# A helical minibinder against UPF0102 protein BA177_14225

The site on UPF0102 protein BA177_14225, from Gammaproteobacteria, posed a problem of mixed chemistry. Aromatic and aliphatic side chains lay among polar groups, exposed backbone and several arginines, so a binder had to cover nonpolar surface without stranding hydrogen-bonding groups or charges. All structures and binding effects described here were computed, and none was measured.

Target sequence: MPLPAHLKRGAEAENYALSWLRRHKLQCLARNIRSRFGEIDLVMEDGRTIVFVEVRYRGANNRLSAAQSVDHRKQHKLTLTASWYLARNPSLQHRPVRFDVVAIDGRSADRSALQWIKDAFRPGA

Starting binder sequence: MFFDDDDDLLEFIFSAIRLHNRKFSRKPVSEKEARKRARKILKEYKKYKAEGGNPSNPYPSNEYEELLDKLITEEIKKLE

Folding the sequences together gives this model.
């Protein structure tokens, strides 16, 4: 599924990521969850696993590497936000948990614009 | 983000410790120990709030969130 050539906005990137994940049989449980510590773009279900997804978008002038690991401070904020979500959804607390990154490059029509990095917050990463 | 009572706040703190313990820790502790640590954090947080926090801070709710983040961060570092 190729990325549209002129995908330019974060909201469009999130919708594209959601469609991509659904085509890979994940189900969406929630979108844009927020805590006082941060926010998570998508909460998905992959079998029994609850998957918290960070969608990263690179425009023409964005120098951040979406394919690189999320730094420790960002990981911490995402973990706190996931913990807040799980505390408010007790039926999910015993399920395995995973953090994924979906990186979308909006600069190029000539290459794969989407990288799905499963379990991006693994110990020792 | 709103902690209506001590039980809700405890569950959040415990959830944060448990998630790190299960997902990121190299030497995980028991759930009983994780809950004990969550209760310790809650007690320390409540003591700070009862003492009125920093009187020079015009935004006390932000100060309490920063303390909670600090206490959780310090605890999860012990698990790494």
């Amino acid at each position: 599924m190729p990325l549209p050539a002129h995908l330019k906005r974060g909201a469009e990137a999130e919708n594209y990521a959601l469609s991509w994940l659904r085509r890979h049989k994940l189900q969406c449980l929630a979108r844009n969850i927020r805590s006082r510590f941060g926010e998570i773009d998508l909460v998905m279900e992959d079998g029994r696993t609850i998957v918290f997804v960070e969608v990263r978008y690179r425009g023409a002038n964005n120098r951040l590497s979406a394919a690189q690991s999320v730094d420790h401070r960002k990981q911490h904020k995402l973990t706190l936000t996931a913990s807040w979500y799980l505390a408010r959804n007790p039926s999910l607390q015993h399920r395995p948990v995973r953090f994924d990154v979906v990186a979308i490059d909006g600069r190029s029509a000539d290459r794969s614009a989407l990288q799905w990095i499963k379990d991006a917050f693994r110990p020792g990463a | 983000m709103f902690f209506d009572d001590d039980d809700d706040l405890l569950e959040f703190i415990f959830s944060a410790i448990r998630l790190h313990n299960r997902k990121f820790s190299r030497k995980p502790v028991s759930e009983k120990e994780a809950r004990k640590r969550a209760r310790k954090i809650l007690k320390e947080y409540k003591k700070y709030k009862a003492e009125g926090g920093n009187p020079s801070n015009p935004y006390p709710s932000n100060e309490y969130e920063e303390l909670l983040d600090k206490l959780i961060t310090e605890e999860i570092k012990k698990l790494e």

The 80-residue binder met the target mainly through its first and third helices. Each design applied edits to the best binder so far, called the reference, and was compared with it. Only a higher-ranking design replaced the reference.

## The first helix and the target's strand and loops

Design 1 combined F2Y with R22H and scored far below the reference. No reliable binding arrangement was predicted. Binder Phe2 had only grazed target Arg36, while binder Arg22 had hydrogen-bonded to the backbone of target Gln93. The shorter histidine may have been unable to reach that backbone, although the two edits could not be separated.

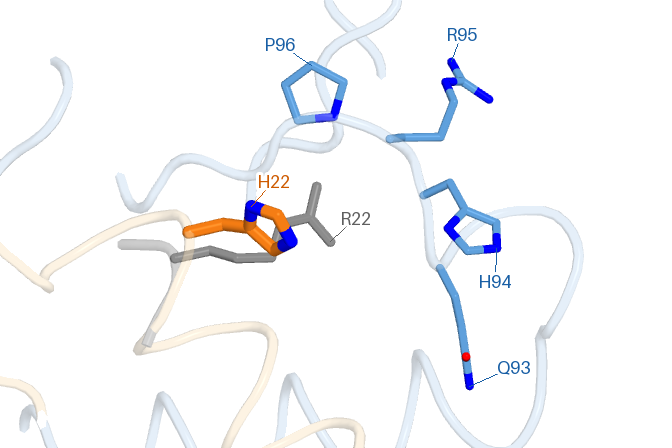
R22H near target Gln93, His94, Arg95 and Pro96, with the old side chain gray, the new one orange and target residues blue. Dashes in these pictures mark polar contacts in a single prediction; the text counts only contacts that most of the models share.

With L19V, K23P, F24N and I76V, design 2 ranked far lower. The binder shifted, and its Val19 kept target Val97 and Phe99 but exchanged Thr79 for Pro123. Proline at 23 gave up lysine's hydrogen bond to the target Val97 backbone and its salt bridge with Asp119, and may also have distorted the helix. Binder Asn24 bonded to target Arg122 in place of the earlier aromatic packing on Phe99 and Phe121. Position 76 lost only a marginal contact.

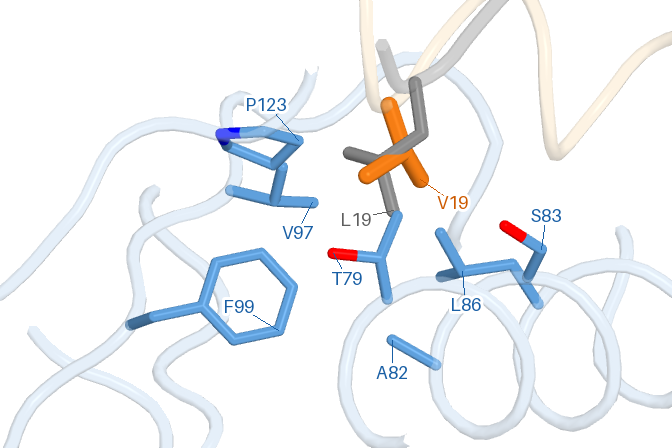
L19V among target Thr79, Val97, Phe99 and Pro123.

Design 3 carried S15R, A16Y, K23M and E65W and fell far below the reference, with no dependable model of the complex. Binder Ser15 and Ala16 had sat beside target Ser83, where much larger residues may not have fitted. Methionine could not reproduce the polar bonds of binder Lys23, and tryptophan replaced a glutamate lying against target Arg36.

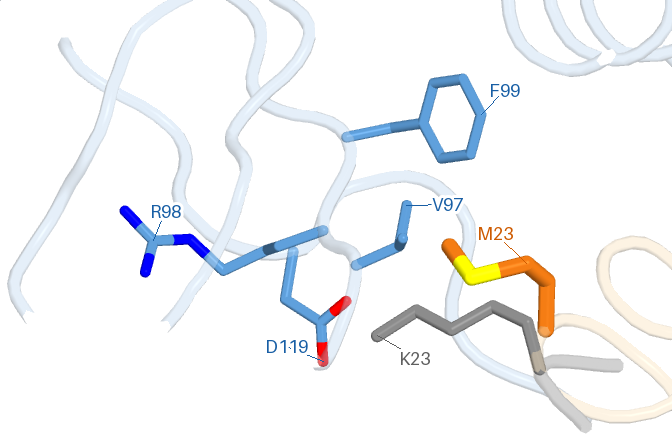
K23M laid onto the earlier pose, beside target Val97, Arg98, Phe99 and Asp119.

A16L and R18V, in design 4, scored far lower and left the binder's placement uncertain. Leucine added bulk where binder Ala16 had lightly met target Leu80 and Ser83. Valine, which suits helices less well than arginine, could not supply the hydrogen bond from binder Arg18 to target Gln93. Either effect might have contributed.

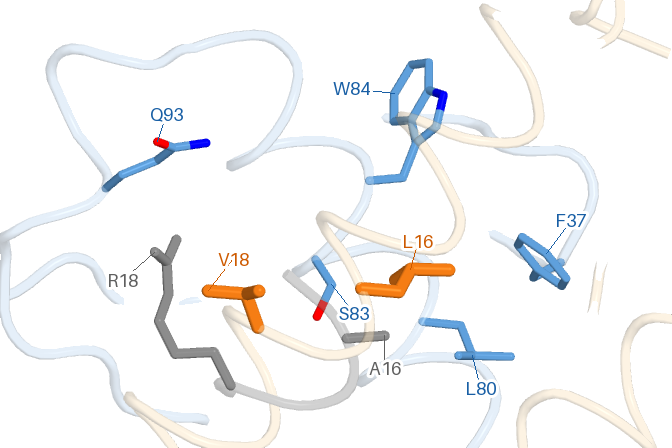
A16L and R18V with target Phe37, Leu80, Ser83, Trp84 and Gln93.

## The third helix

Design 5, bearing F2Y, R18F, E65Y and D69E, ranked far below the reference and gave no trustworthy pose. Phenylalanine removed the donor that had bonded to target Gln93, and tyrosine removed the acid beside target Arg36. Binder Asp69 had rested on target Phe37 and bonded to His76, so even one added methylene could have misplaced its carboxylate.

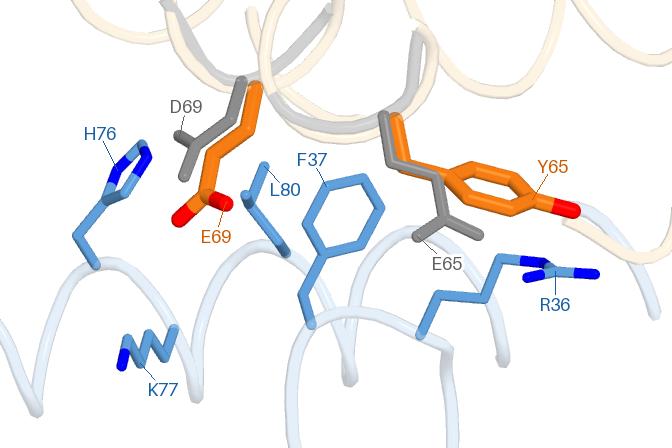
D69E and E65Y laid onto the earlier pose, near target Arg36, Phe37, His76 and Leu80.

The pair L68Y and T73K put design 6 far below the reference, again without a well-defined complex. Binder Leu68 had lain against target Phe37, and binder Thr73 had hydrogen-bonded to target His76. A larger ring and a long, flexible cation were plausibly poor substitutes at such close range.

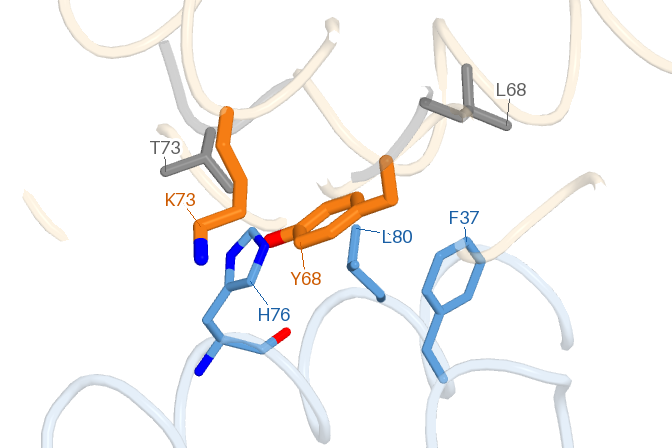
L68Y and T73K laid onto the earlier pose, with target Phe37, His76 and Leu80.

## The amino-terminal region and the target's Leu80–Trp84 surface

Design 7 introduced D4E and E11R and scored above the reference. Binder position 4 had no persistent target contact before or after, and Arg11 only brushed target Ala87, much as glutamate had. Binder Asp8, however, gained a salt bridge with target Arg88. The charge reversal one turn away may have helped position that aspartate, but direct contacts of the edited residues did not explain the result. Both edits were carried forward.

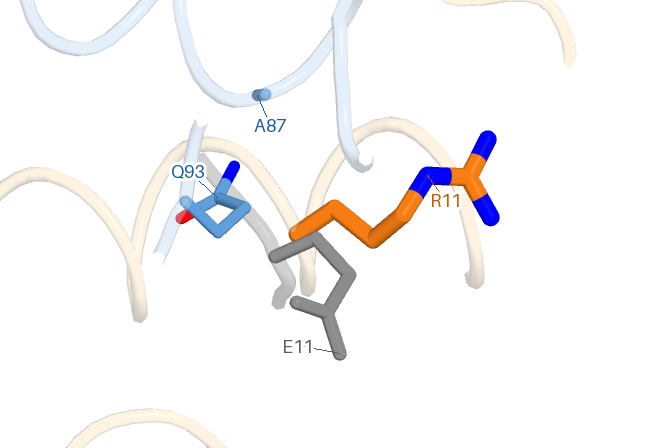
E11R beside target Ala87 and Gln93.

M1Q, F12Y, K23R and K77R made up design 8, which ranked far lower. Binder Met1 had covered target Ser35, Arg36, Phe37 and Trp84, whereas glutamine engaged only Trp84. Binder Tyr12 kept most of phenylalanine's neighbors but exchanged target Leu80 for Ala87, perhaps because its hydroxyl suited this largely nonpolar patch poorly. Binder Arg23 retained the salt bridge to target Asp119 but not the backbone bond to Val97. Position 77 remained out of contact.

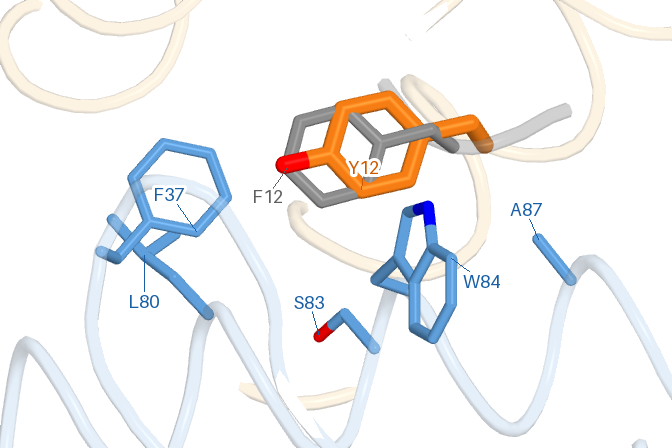
F12Y against target Phe37, Leu80, Ser83, Trp84 and Ala87.

Design 9, with F12S, H20L, N62Y and T73S, scored far below the reference and could not be placed with confidence. Serine removed the ring that had spanned target Phe37, Leu80, Ser83 and Trp84, a likely cost. The other edits also altered binder residues at the interface: His20 on target Thr79, Asn62 near target Arg36, and Thr73 bonded to target His76.

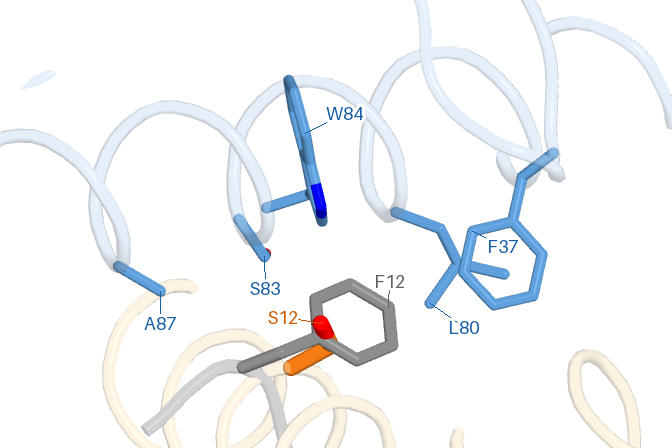
F12S with target Phe37, Leu80, Ser83 and Trp84.

## The middle of the first helix and its neighbors

S15N and S61L left design 10 about level with the reference, and neither was kept. Binder Asn15 preserved serine's hydrogen bond to the target Ser83 backbone and added one to Gln93, while Leu61, like serine, made no lasting contact. Binder Arg11 and Ala16 gained hydrogen bonds, but Arg18 lost target Gln93 and Leu19 lost target Phe99. These gains and losses may have canceled.

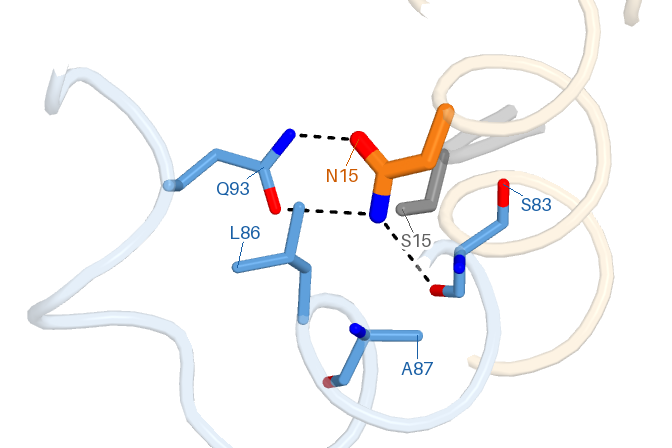
S15N beside target Ser83, Leu86, Ala87 and Gln93.

Design 11 paired L68F with I76K and ranked lower. Binder position 68 lost its faint contact with target Phe37, and position 76 made no stable contact as either residue. The binder nevertheless moved, breaking the bonds from its Ser15 to target Ser83 and from its Arg18 to target Gln93, although its Arg11 gained contacts. The effect appeared indirect, possibly arising from altered packing within the binder.

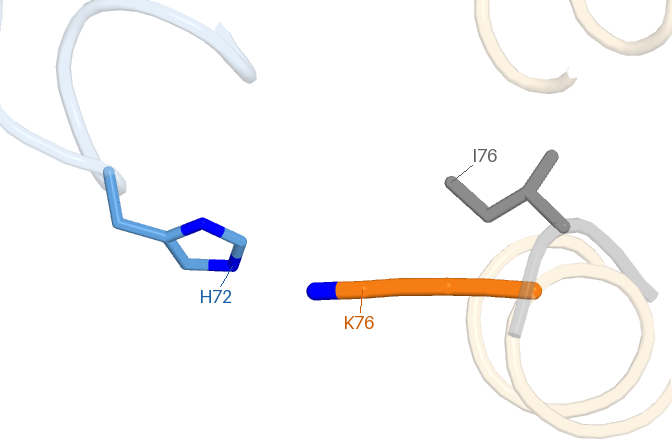
I76K near target His72, with the old binder laid onto the new pose.

A16W and E65F, together in design 12, scored below the reference. Both rings found partners: binder Trp16 lay on target His76 and Leu80, and binder Phe65 on target Phe37 and Leu80. However, the salt bridge from binder Glu65 to target Arg36 disappeared, and the pose shifted, costing the hydrogen bonds of binder Ser15 and Arg18. The added nonpolar contact apparently did not compensate.

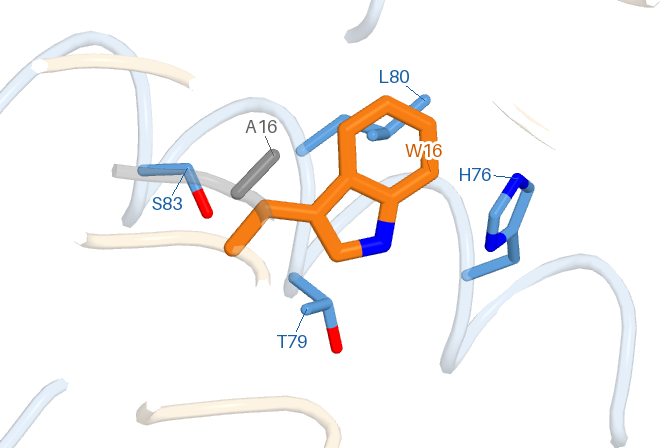
A16W with target His76, Thr79, Leu80 and Ser83.

Design 13 combined D8E with S15N and ranked higher. The longer binder Glu8 kept the salt bridge to target Arg88 and also rested against Ala87 and Arg88. Binder Asn15 bonded to both the target Ser83 backbone and Gln93, and reached Leu86. In the shifted pose, binder Arg11 and Ala16 bonded to target Ala87 and Ser83, respectively, while binder Arg18 released target Gln93. Because S15N had brought no net gain alongside S61L, the benefit may have come from Glu8 or from the combination. Both edits entered the reference.

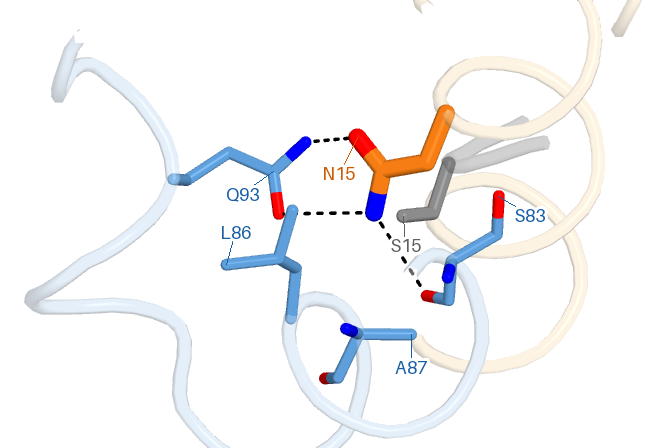
S15N with target Ser83, Leu86, Ala87 and Gln93.

With M1Q and N15Q, design 14 scored about the same as the reference and was not adopted. Binder position 1 loosened its contact with target Arg36. Binder Gln15 still lay on target Ser83 and Leu86, but bonded to the Gln93 backbone in place of asparagine's two hydrogen bonds. A new bond from binder Arg18 to the target Arg95 backbone may have helped offset this.

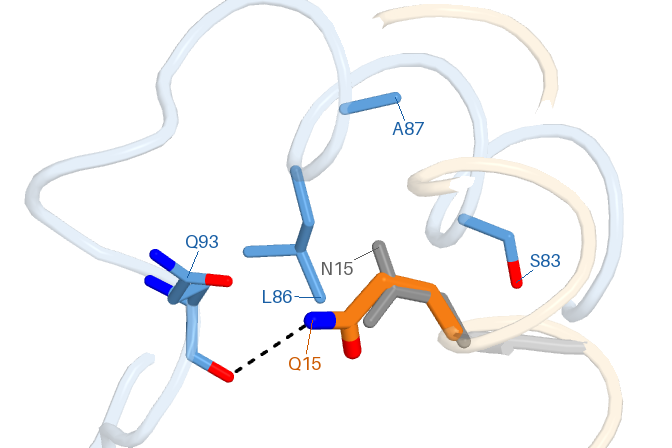
N15Q beside target Ser83, Leu86 and Gln93.

## The first helix and its flanking loops

Design 15 carried F3H and L19F and ranked below the reference. Binder His3 lost a weak contact with target Trp84. Binder Phe19 retained leucine's partners, target Thr79, Val97 and Phe99, and added Ala82, Ser83 and Leu86. Elsewhere, binder Arg22 left target Arg98 and binder Asn62 lost its bond to target Arg36. The ring may have crowded its site; broader contact alone did not ensure a higher rank.

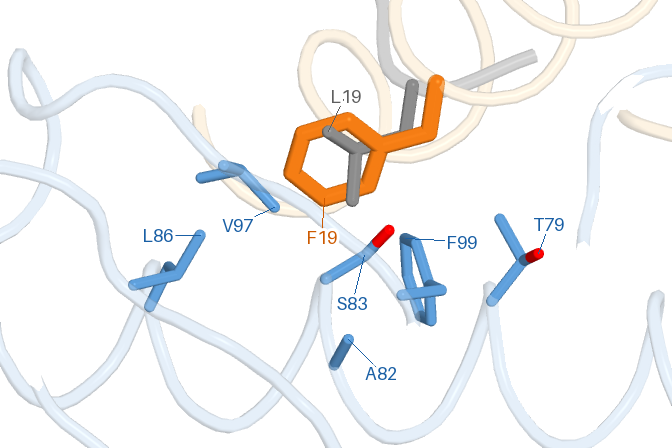
L19F among target Thr79, Ala82, Ser83, Leu86, Val97 and Phe99.

F2L, K23Q, V29L and R39E placed design 16 above the reference. Binder Lys23 had by then been bonding to target Gln75 rather than Asp119. Glutamine instead bonded to target Thr79 and lay against Phe99 and Phe121, where a neutral amide may have been easier to bury than a charge. Binder Leu2 settled on target Arg36, replacing slight contacts with Trp84 and Arg88, and binder His20 gained target Leu80. Positions 29 and 39 stayed off the interface. No edit could be credited alone, and all four were retained.

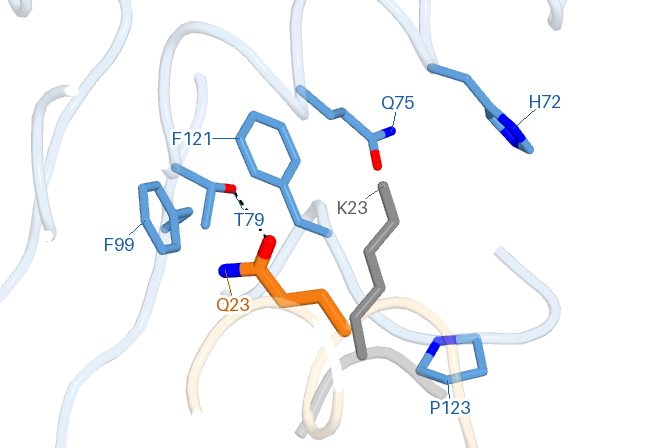
K23Q with target Gln75, Thr79, Phe99 and Phe121.

Design 17, comprising F12Y, N15S, L19A and R22P, scored far lower and yielded no reliable complex. Tyrosine again put a hydroxyl near target Phe37 and Trp84, serine shortened the link to target Gln93, and alanine withdrew bulk from target Val97 and Phe99. Proline removed an arginine that had bonded to the target Val97 backbone and paired with Asp119, and it probably strained the helix.

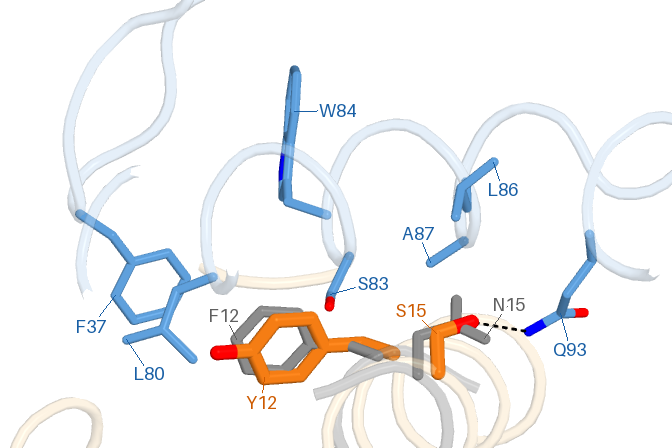
F12Y and N15S near target Phe37, Leu80, Ser83, Trp84 and Gln93.

A16F and S25G gave design 18, which ranked lower than the reference. Binder Phe16 kept its backbone bond to target Ser83 and spread over His76, Thr79 and Leu80. Binder His20 lost those same three partners, suggesting that the ring had displaced its neighbor. Glycine at 25 gave up a slight contact with target Pro123 and may have loosened the loop.

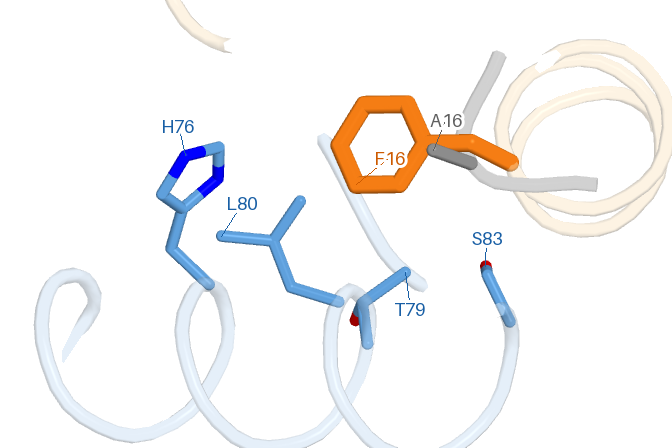
A16F against target His76, Thr79, Leu80 and Ser83.

## The interface as a whole

Design 16 was the best overall. It ranked far above the starting binder, had a confidently predicted interface, and carried F2L, D4E, D8E, E11R, S15N, K23Q, V29L and R39E.

Its sequence: MLFEDDDELLRFIFNAIRLHNRQFSRKPLSEKEARKRAEKILKEYKKYKAEGGNPSNPYPSNEYEELLDKLITEEIKKLE

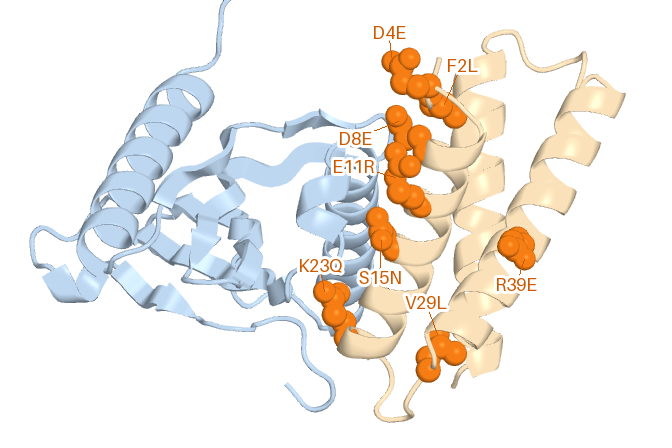
The whole final complex, with the target pale blue, the binder pale orange and side chains that differ from the start shown as orange spheres.

Since edits always came in groups, preferences at single positions remained inferences. The predictions favored a nonpolar core of moderate bulk, with binder Phe12 on target Phe37, Leu80 and Trp84, binder Leu19 on target Thr79, Val97 and Phe99, and binder Ile72 on target Leu80. A small alanine at 16 appeared to leave room for binder His20.

Around that core, the predictions favored polar side chains with suitable reach: an amide at binder position 15 for target Ser83 and Gln93, and another at 23 for target Thr79. Binder Glu8 and Arg11 flanked target Ala87, and binder Arg22 engaged the target Val97 backbone and Asp119, despite the like charge of nearby Arg122. On the third helix, acids at 65 and 69 served target Arg36 and His76, respectively.

The predictions disfavored designs with bulky residues at binder position 16, tyrosine or serine at 12, a smaller or aromatic residue at 19, an aromatic residue at 65 or 68, or proline within the first helix.